The target is an HPt domain-containing protein from Sphingomonadales.

Target sequence: MNMHTPNDHGLAERVRAHFPDAEGAELAHRVTLLRAIDHAAALRGSTDSWLAAECAKLAHDVASMFVFRRDESVDRLEEATRLSRNLVSAAMRAAALNDPVTPL

Starting binder sequence: MKVYAVVMEEGDSFRLEANGTEIEARFEDGRLRVENKSDSGERALLLVEALDENGEEFMEALIELPAGREKVISADESESPDRFKIYIAVR

Predicted complex (target, then binder):
């Protein structure tokens, strides 16, 4: 049972268009980098926080640098994934600081 | 993508409705259950932090939650969360 959800399938297809033999951990990390690019762009475009925007920009730049890089080891892709996701998380924390705790 | 933040203690329930997206969360029995109750549309991005009794984070997870889906977040057997802090980004 491969990742056949419409989102996962489409992202895996984008990776395989560049790397037809990508599978396993390499494919998973590259798909995750594509997701990080999407999240970072959305956060950057919608936040009033300059810190959140800067964190999102860095997340986007890191993920974009590695997502289609040739001859990259799985370990380096994993590091890029961790860094880009940590930067997305930092952007979310920063964005929330500009907005008080929201009542229900 | 607006980001909302909430802190939940055992027994708490929370509901967010924004931009046509509805997120519900419930903290019960040491577990956090989050559901994207939207019929269709954009996935929600959640950052979930588990905090101990001293307010120190011991677990975090960045989660994509598609419309109509739910996820249960629990800590390992070694530690029960005192609180969850949840950041919710919706489009």
């Amino acid at each position: 049972m491969n990742m056949h959800t419409p989102n996962d399938h489409g992202l895996a297809e984008r990776v395989r268009a560049h790397f037809p033999d990508a599978e396993g951990a390499e494919l998973a990390h590259r798909v995750t980098l594509l997701r990080a690019i999407d999240h970072a762009a959305a956060l950057r475009g919608s936040t009033d926080s300059w810190l959140a925007a800067e964190c999102a920009k860095l997340a986007h730049d890191v993920a974009s640098m590695f997502v289609f890089r040739r001859d990259e080891s799985v370990d380096r892709l994993e590091e890029a994934t961790r860094l880009s996701r940590n930067l997305v998380s930092a952007a979310m924390r920063a964005a929330a600081l500009n907005d008080p705790v929201t009542p229900l | 993508m607006k980001v909302y933040a909430v802190v939940m203690e055992e027994g708490d329930s929370f509901r967010l409705e924004a931009n046509g997206t509805e997120i519900e969360a419930r903290f019960e029995d040491g577990r956090l259950r989050v559901e994207n109750k939207s019929d269709s549309g954009e996935r929600a991005l959640l950052l979930v932090e588990a905090l101990d009794e001293n307010g120190e984070e011991f677990m975090e997870a960045l989660i994509e939650l598609p419309a109509g889906r739910e996820k249960v977040i629990s800590a390992d057997e070694s530690e029960s969360p005192d609180r969850f802090k949840i950041y919710i980004a919706v489009r």

Every structure described here, and every verdict on whether a change helps or harms binding, is computed rather than measured.

The first round makes the substitution L62E in the binder's sixth strand, where the leucine packs against target R85 and V88 and forms a backbone hydrogen bond with R85. Scoring L62E suggests much poorer binding, and the starting design remains the incumbent. The glutamate gains a salt bridge to R85 but gives up the hydrogen bond and the contact with V88. An ion pair seems to be poor compensation for nonpolar packing on this target helix.

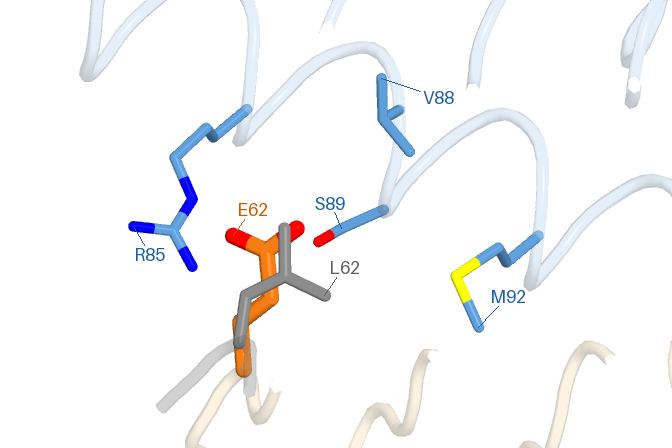
L62E beside target R85, V88, S89 and M92, with the old side chain in gray, the new one in orange and the target's residues in blue. Dashes in these pictures mark polar contacts in a single prediction; the description keeps to bonds found in a majority of the models.

R91K changes the binder's last residue, which forms a salt bridge with target D38. Predicted binding drops, and the arginine stays. Lysine keeps the positive charge yet only grazes target D38 and A42, and a new bridge from binder R43 to target D8 does not make up the difference. The pairing with D38 probably depends on arginine's longer reach and broad guanidinium group.

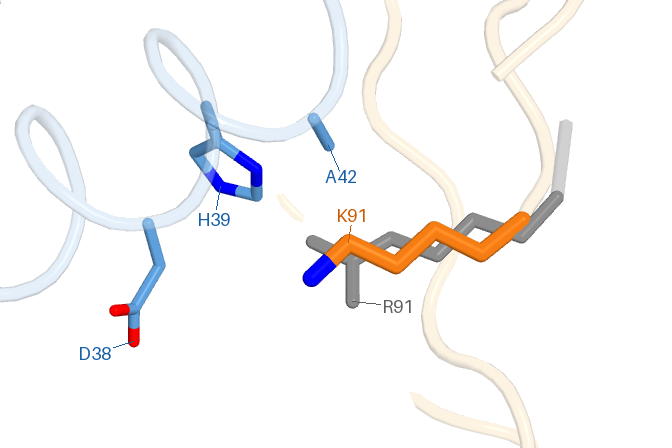
R91K with target D38, H39 and A42.

The next round combines R43L, E64K and A89I. Binder R43 lies near the like charge of target R35, binder E64 bridges to R35 and hydrogen-bonds to target H39, and binder A89 brushes target M92. Modeling suggests that the binder loses a great deal of affinity, and the set is dropped. No reliable bound arrangement emerges. A lysine facing R35 would turn attraction into repulsion, but this round cannot apportion the blame.

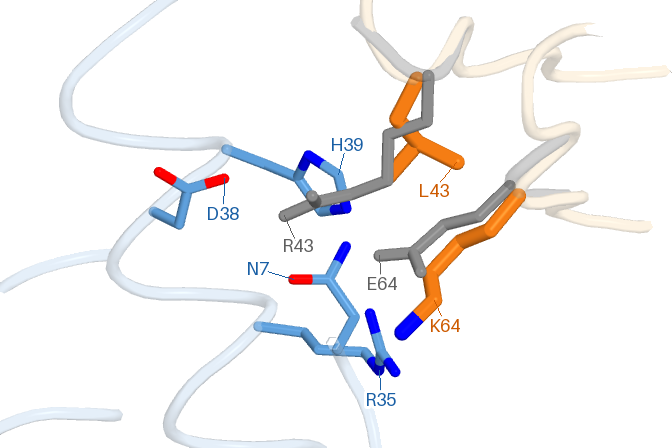
E64K and R43L, laid onto the earlier design's pose, near target R35, D38 and H39.

R15L, L45R and L62V also arrive together. Binder R15 has no lasting target contact, while L45 rests on target H39 and M92, and L62 on target R85 and V88. Our calculations indicate that the trio strongly disfavors complex formation, so the incumbent stands. The binder cannot be placed on the target with confidence. Putting a charge at one packing leucine and shortening another could each be costly, although their effects are not separated.

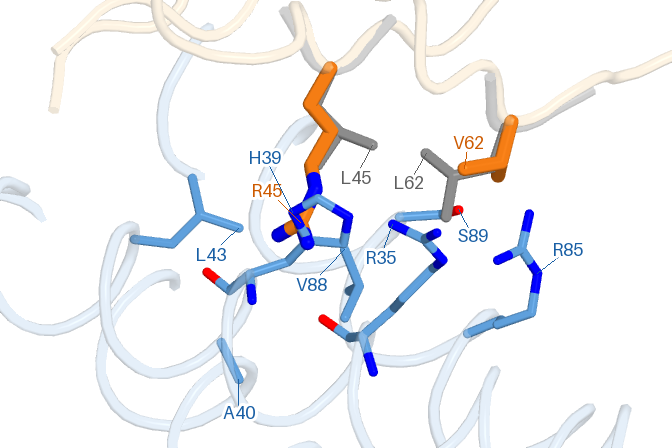
L62V and L45R, laid onto the earlier design's pose, near target H39, L43, R85 and V88.

R91H returns to the binder arginine that pairs with target D38. Placed in the incumbent, it shifts predicted binding unfavorably and is discarded. The histidine holds no steady contact, and binder E64 loses its hydrogen bond to target H39, though binder F14 picks up target P103. Short and mostly uncharged, histidine appears no better able than lysine to hold D38.

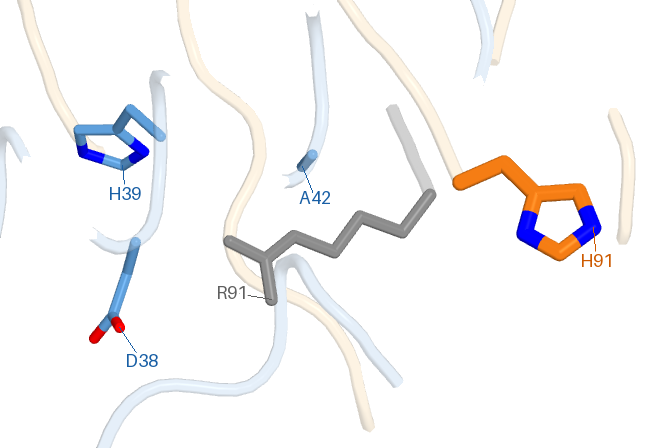
R91H with target D38, H39 and A42.

A89V alters the binder's eighth strand, where the alanine makes only glancing contact with target M92. Scoring this substitution suggests far poorer binding, and it is not kept. The model finds no trustworthy complex. Valine generally suits a β-strand, so a lack of room for its branched side chain is the more plausible explanation.

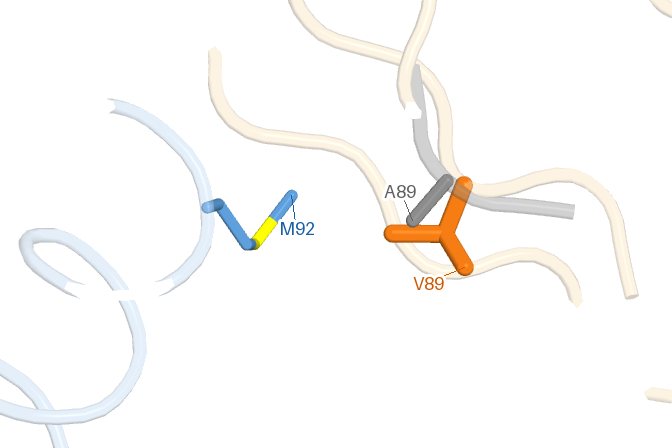
A89V with target M92.

A89I is now tested alone, replacing the same alanine at the edge of target M92. Computed binding drops steeply, and the incumbent is unchanged. As with valine, no dependable pose is found, which fits a site intolerant of bulk. This substitution could by itself account for the third round's result, so that round says little about R43L or E64K.

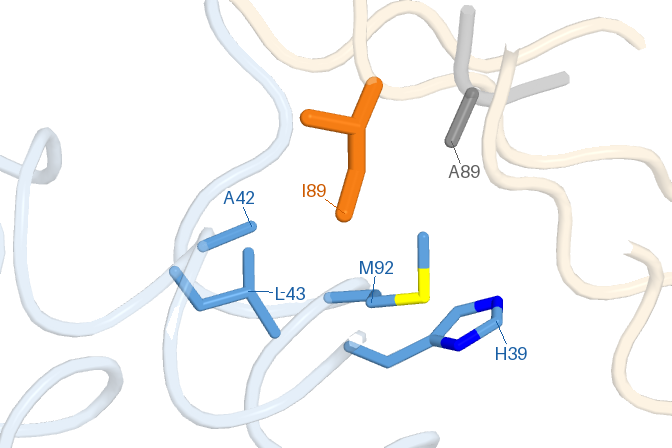
A89I with target H39, A42, L43 and M92.

A89G removes the methyl group that lightly touches target M92. Modeling suggests that the binder gains affinity, and this variant becomes the incumbent. Glycine also just skims M92, so no new contact explains the gain. Across the series, glycine leads alanine, with valine and isoleucine far behind, implying that clearance here lets the surrounding binder surface settle against the target.

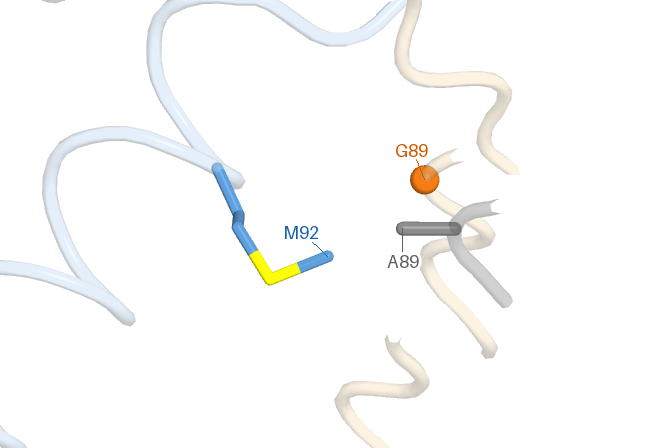
A89G with target M92.

S13T, E17A and E42R follow as a group. Binder S13 grazes target P103 and L104, binder E17 has no stable partner, and binder E42 grazes target H4 and T5. Our calculations indicate that the group is roughly neutral toward complex formation, and it is not carried forward. None of the new residues keeps a steady contact. These peripheral side chains probably contribute little, though opposing effects could cancel.

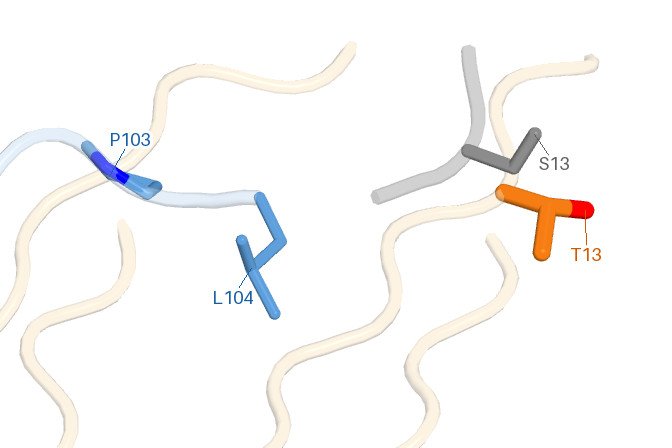
S13T with target P103 and L104.

A5W lies in the binder's first strand, where alanine scarcely reaches target A96 and D99. In the incumbent, it shifts predicted binding favorably and is adopted. The tryptophan packs on target A96, D99 and P100 and hydrogen-bonds to the backbone of target L97, while its own backbone pairs with that of target V101. Binder Y4 now meets target L97, binder D12 meets target P103, and binder S13 forms a backbone hydrogen bond with target L104. The large indole seems to anchor the target's C-terminal tail along the binder's strands. That apparently outweighs the loss, in this model, of binder E64's bridge to target R35 and binder Y87's packing on target M92.

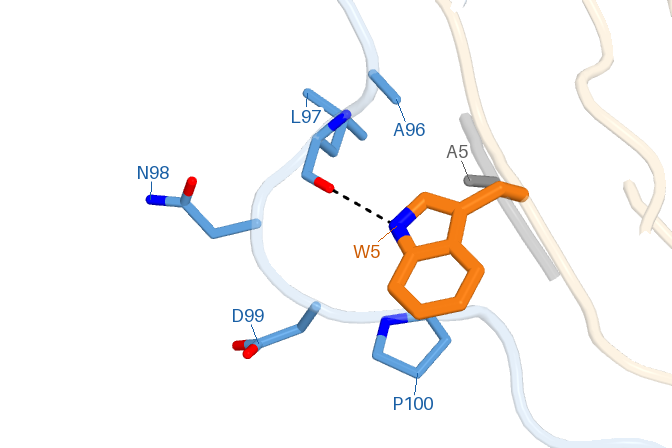
A5W with target A96, L97, N98, D99 and P100.

The next round joins F14M, G41D and R69Q. Binder F14 now packs on target V101, whereas G41 and R69 have no steady contact with the target. Scoring the three suggests better binding, and all enter the incumbent. Methionine keeps the V101 contact, the new aspartate packs against target H4, and the glutamine remains uninvolved, while binder W5 lets go of target D99. A more flexible fit to the tail or the added hold on the target's N-terminus might help, but no single substitution can be credited.

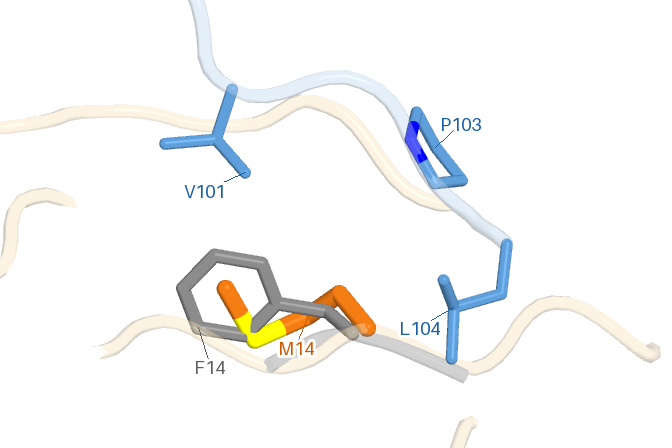
F14M with target V101, P103 and L104.

R43P replaces a binder arginine that packs on target T5 and sits close to the positive charge of target R35. Predicted binding stays about level, and the arginine is retained. Proline preserves the T5 contact and removes the like-charge pairing. Either that repulsion is mild, or relief from it is offset by proline's poor fit in a strand.

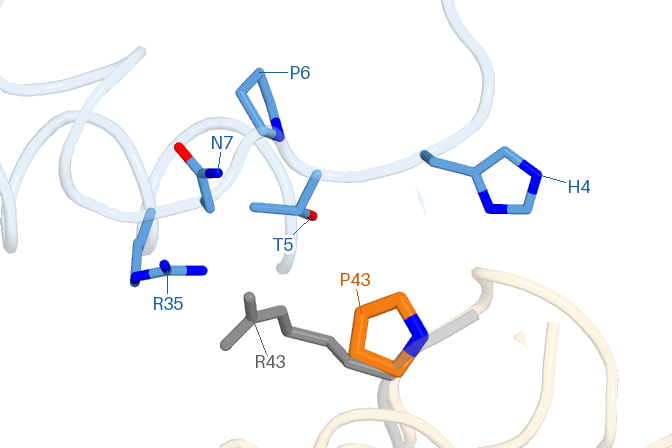
R43P with target H4, T5, P6, N7 and R35.

L45I swaps one isomer for another in the binder's fifth strand, against target H39 and M92. Modeling suggests that the binder loses affinity, so leucine stays. Isoleucine touches the same residues, but binder E64 and R91 both lose hydrogen bonds to target H39, and binder D41 leaves target H4. Branching closer to the backbone may disturb the fit around H39, which would make shape matter here as well as hydrophobicity.

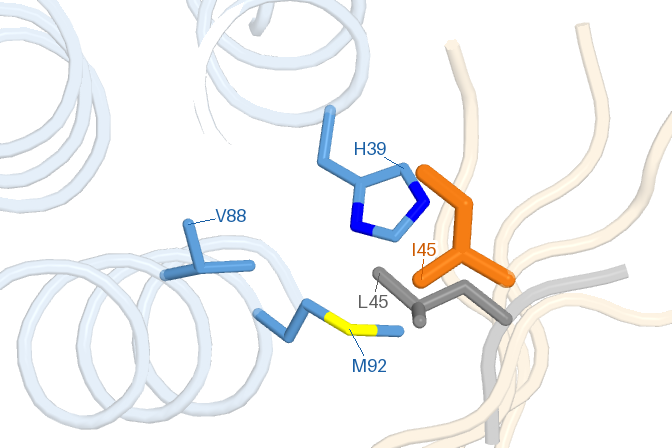
L45I with target H39, V88 and M92.

E49Q neutralizes a binder glutamate that forms a salt bridge with target R93. Our calculations indicate that it disfavors complex formation, and it is set aside. Glutamine makes only slight contact with R93, and the bridge from binder E57 to that arginine disappears too. The charge at position 49 probably helps hold R93 within the binder's acidic cluster.

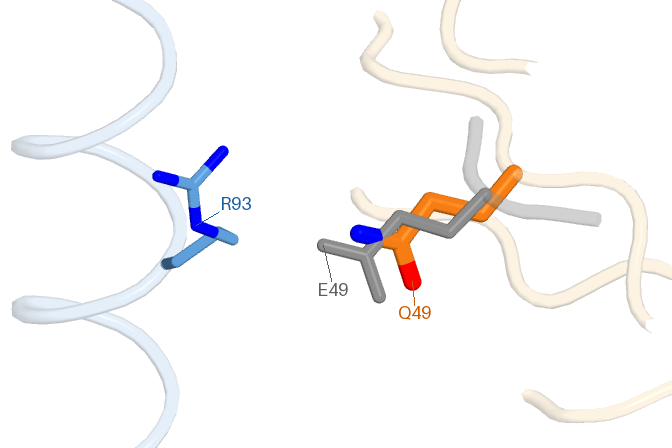
E49Q with target R93.

E42Q makes the same chemical change in a binder loop, where the glutamate brushes target H4. It leaves predicted binding about where it was, and the incumbent is kept. The glutamine has no persistent contact. Unlike E49, this glutamate has no salt bridge to the target to lose, which likely explains the tolerance.

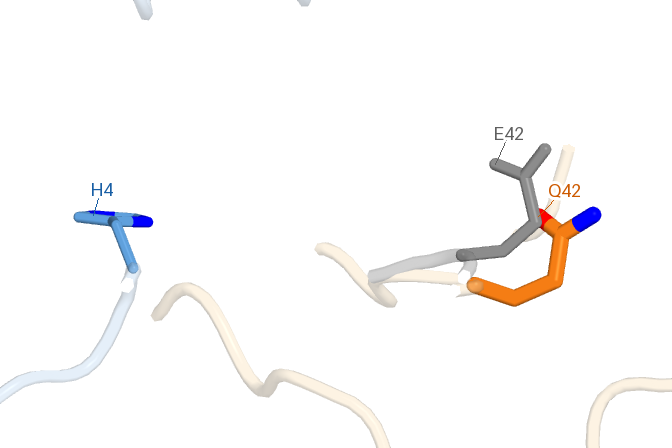
E42Q with target H4.

E64Q acts on the binder glutamate that, in the incumbent, packs on target R35 and H39, bridging to the former and hydrogen-bonding to the latter. Scoring it suggests much poorer binding, and the glutamate stays. Glutamine packs on and hydrogen-bonds to both residues but cannot form an ion pair. Farther away, binder V3 loses its backbone pairing with target L97 and binder Y4 leaves target L97 and V101, although binder V6 gains target L104. Both the missing charge and the loosened tail may contribute, and the contacts do not show how the two are linked.

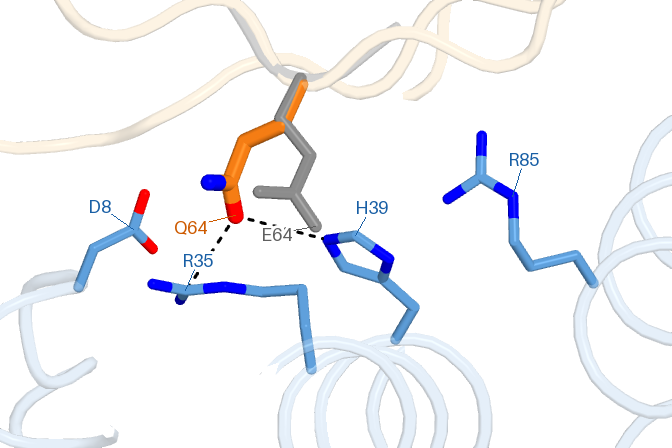
E64Q with target D8, R35, H39 and R85.

E60D shortens another binder glutamate that bridges to target R93. Computed binding stays essentially level, and the substitution is not adopted. Aspartate maintains the bridge, while binder D41 loses its contact with target H4 at no evident cost. With the charge preserved, side-chain length seems to matter little here.

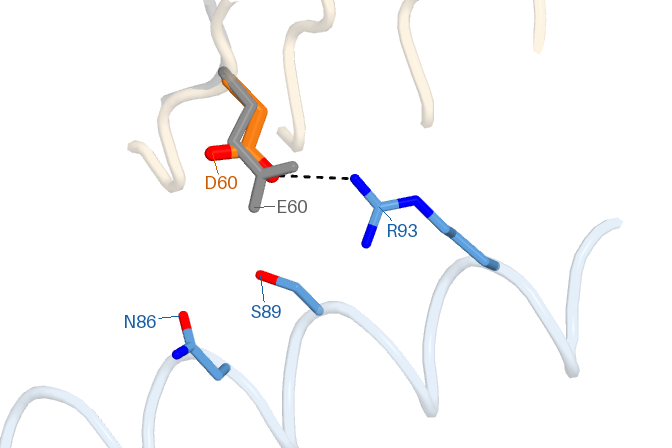
E60D with target N86, S89 and R93.

The best design overall carries A5W, F14M, G41D, R69Q and A89G. It is predicted to bind far better than the starting design, and its interface is modeled with confidence.

Final binder sequence: MKVYWVVMEEGDSMRLEANGTEIEARFEDGRLRVENKSDSDERALLLVEALDENGEEFMEALIELPAGQEKVISADESESPDRFKIYIGVR

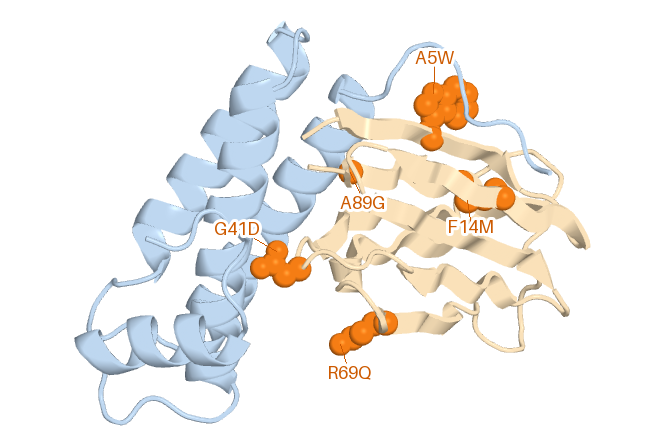
The final complex, with the target in pale blue, the binder in pale orange and the side chains that differ from the start as orange spheres.

The predictions favor a binder that lays a closely fitted nonpolar surface against the target's helices. Leucine is preferred at binder position 45, on target H39 and M92, and at position 62, on target R85 and V88. Binder V3, L47 and Y87 extend this surface, though they are never varied. Position 89 does best as glycine, leaving room beside target M92, while position 5 benefits from a tryptophan that engages the target's tail from A96 to V101.

Around this core, the calculations favor matched charges: glutamate at binder position 64 for target R35 and H39, arginine at 91 for target D38, and glutamate at 49 for target R93, supported by binder E57 and either acid at 60. Binder positions 42 and 43 appear more forgiving. The changes predicted to cost affinity, and so to be avoided, are branched bulk at 89, isoleucine at 45, glutamate at 62, neutral amides at 49 or 64, and lysine or histidine at 91.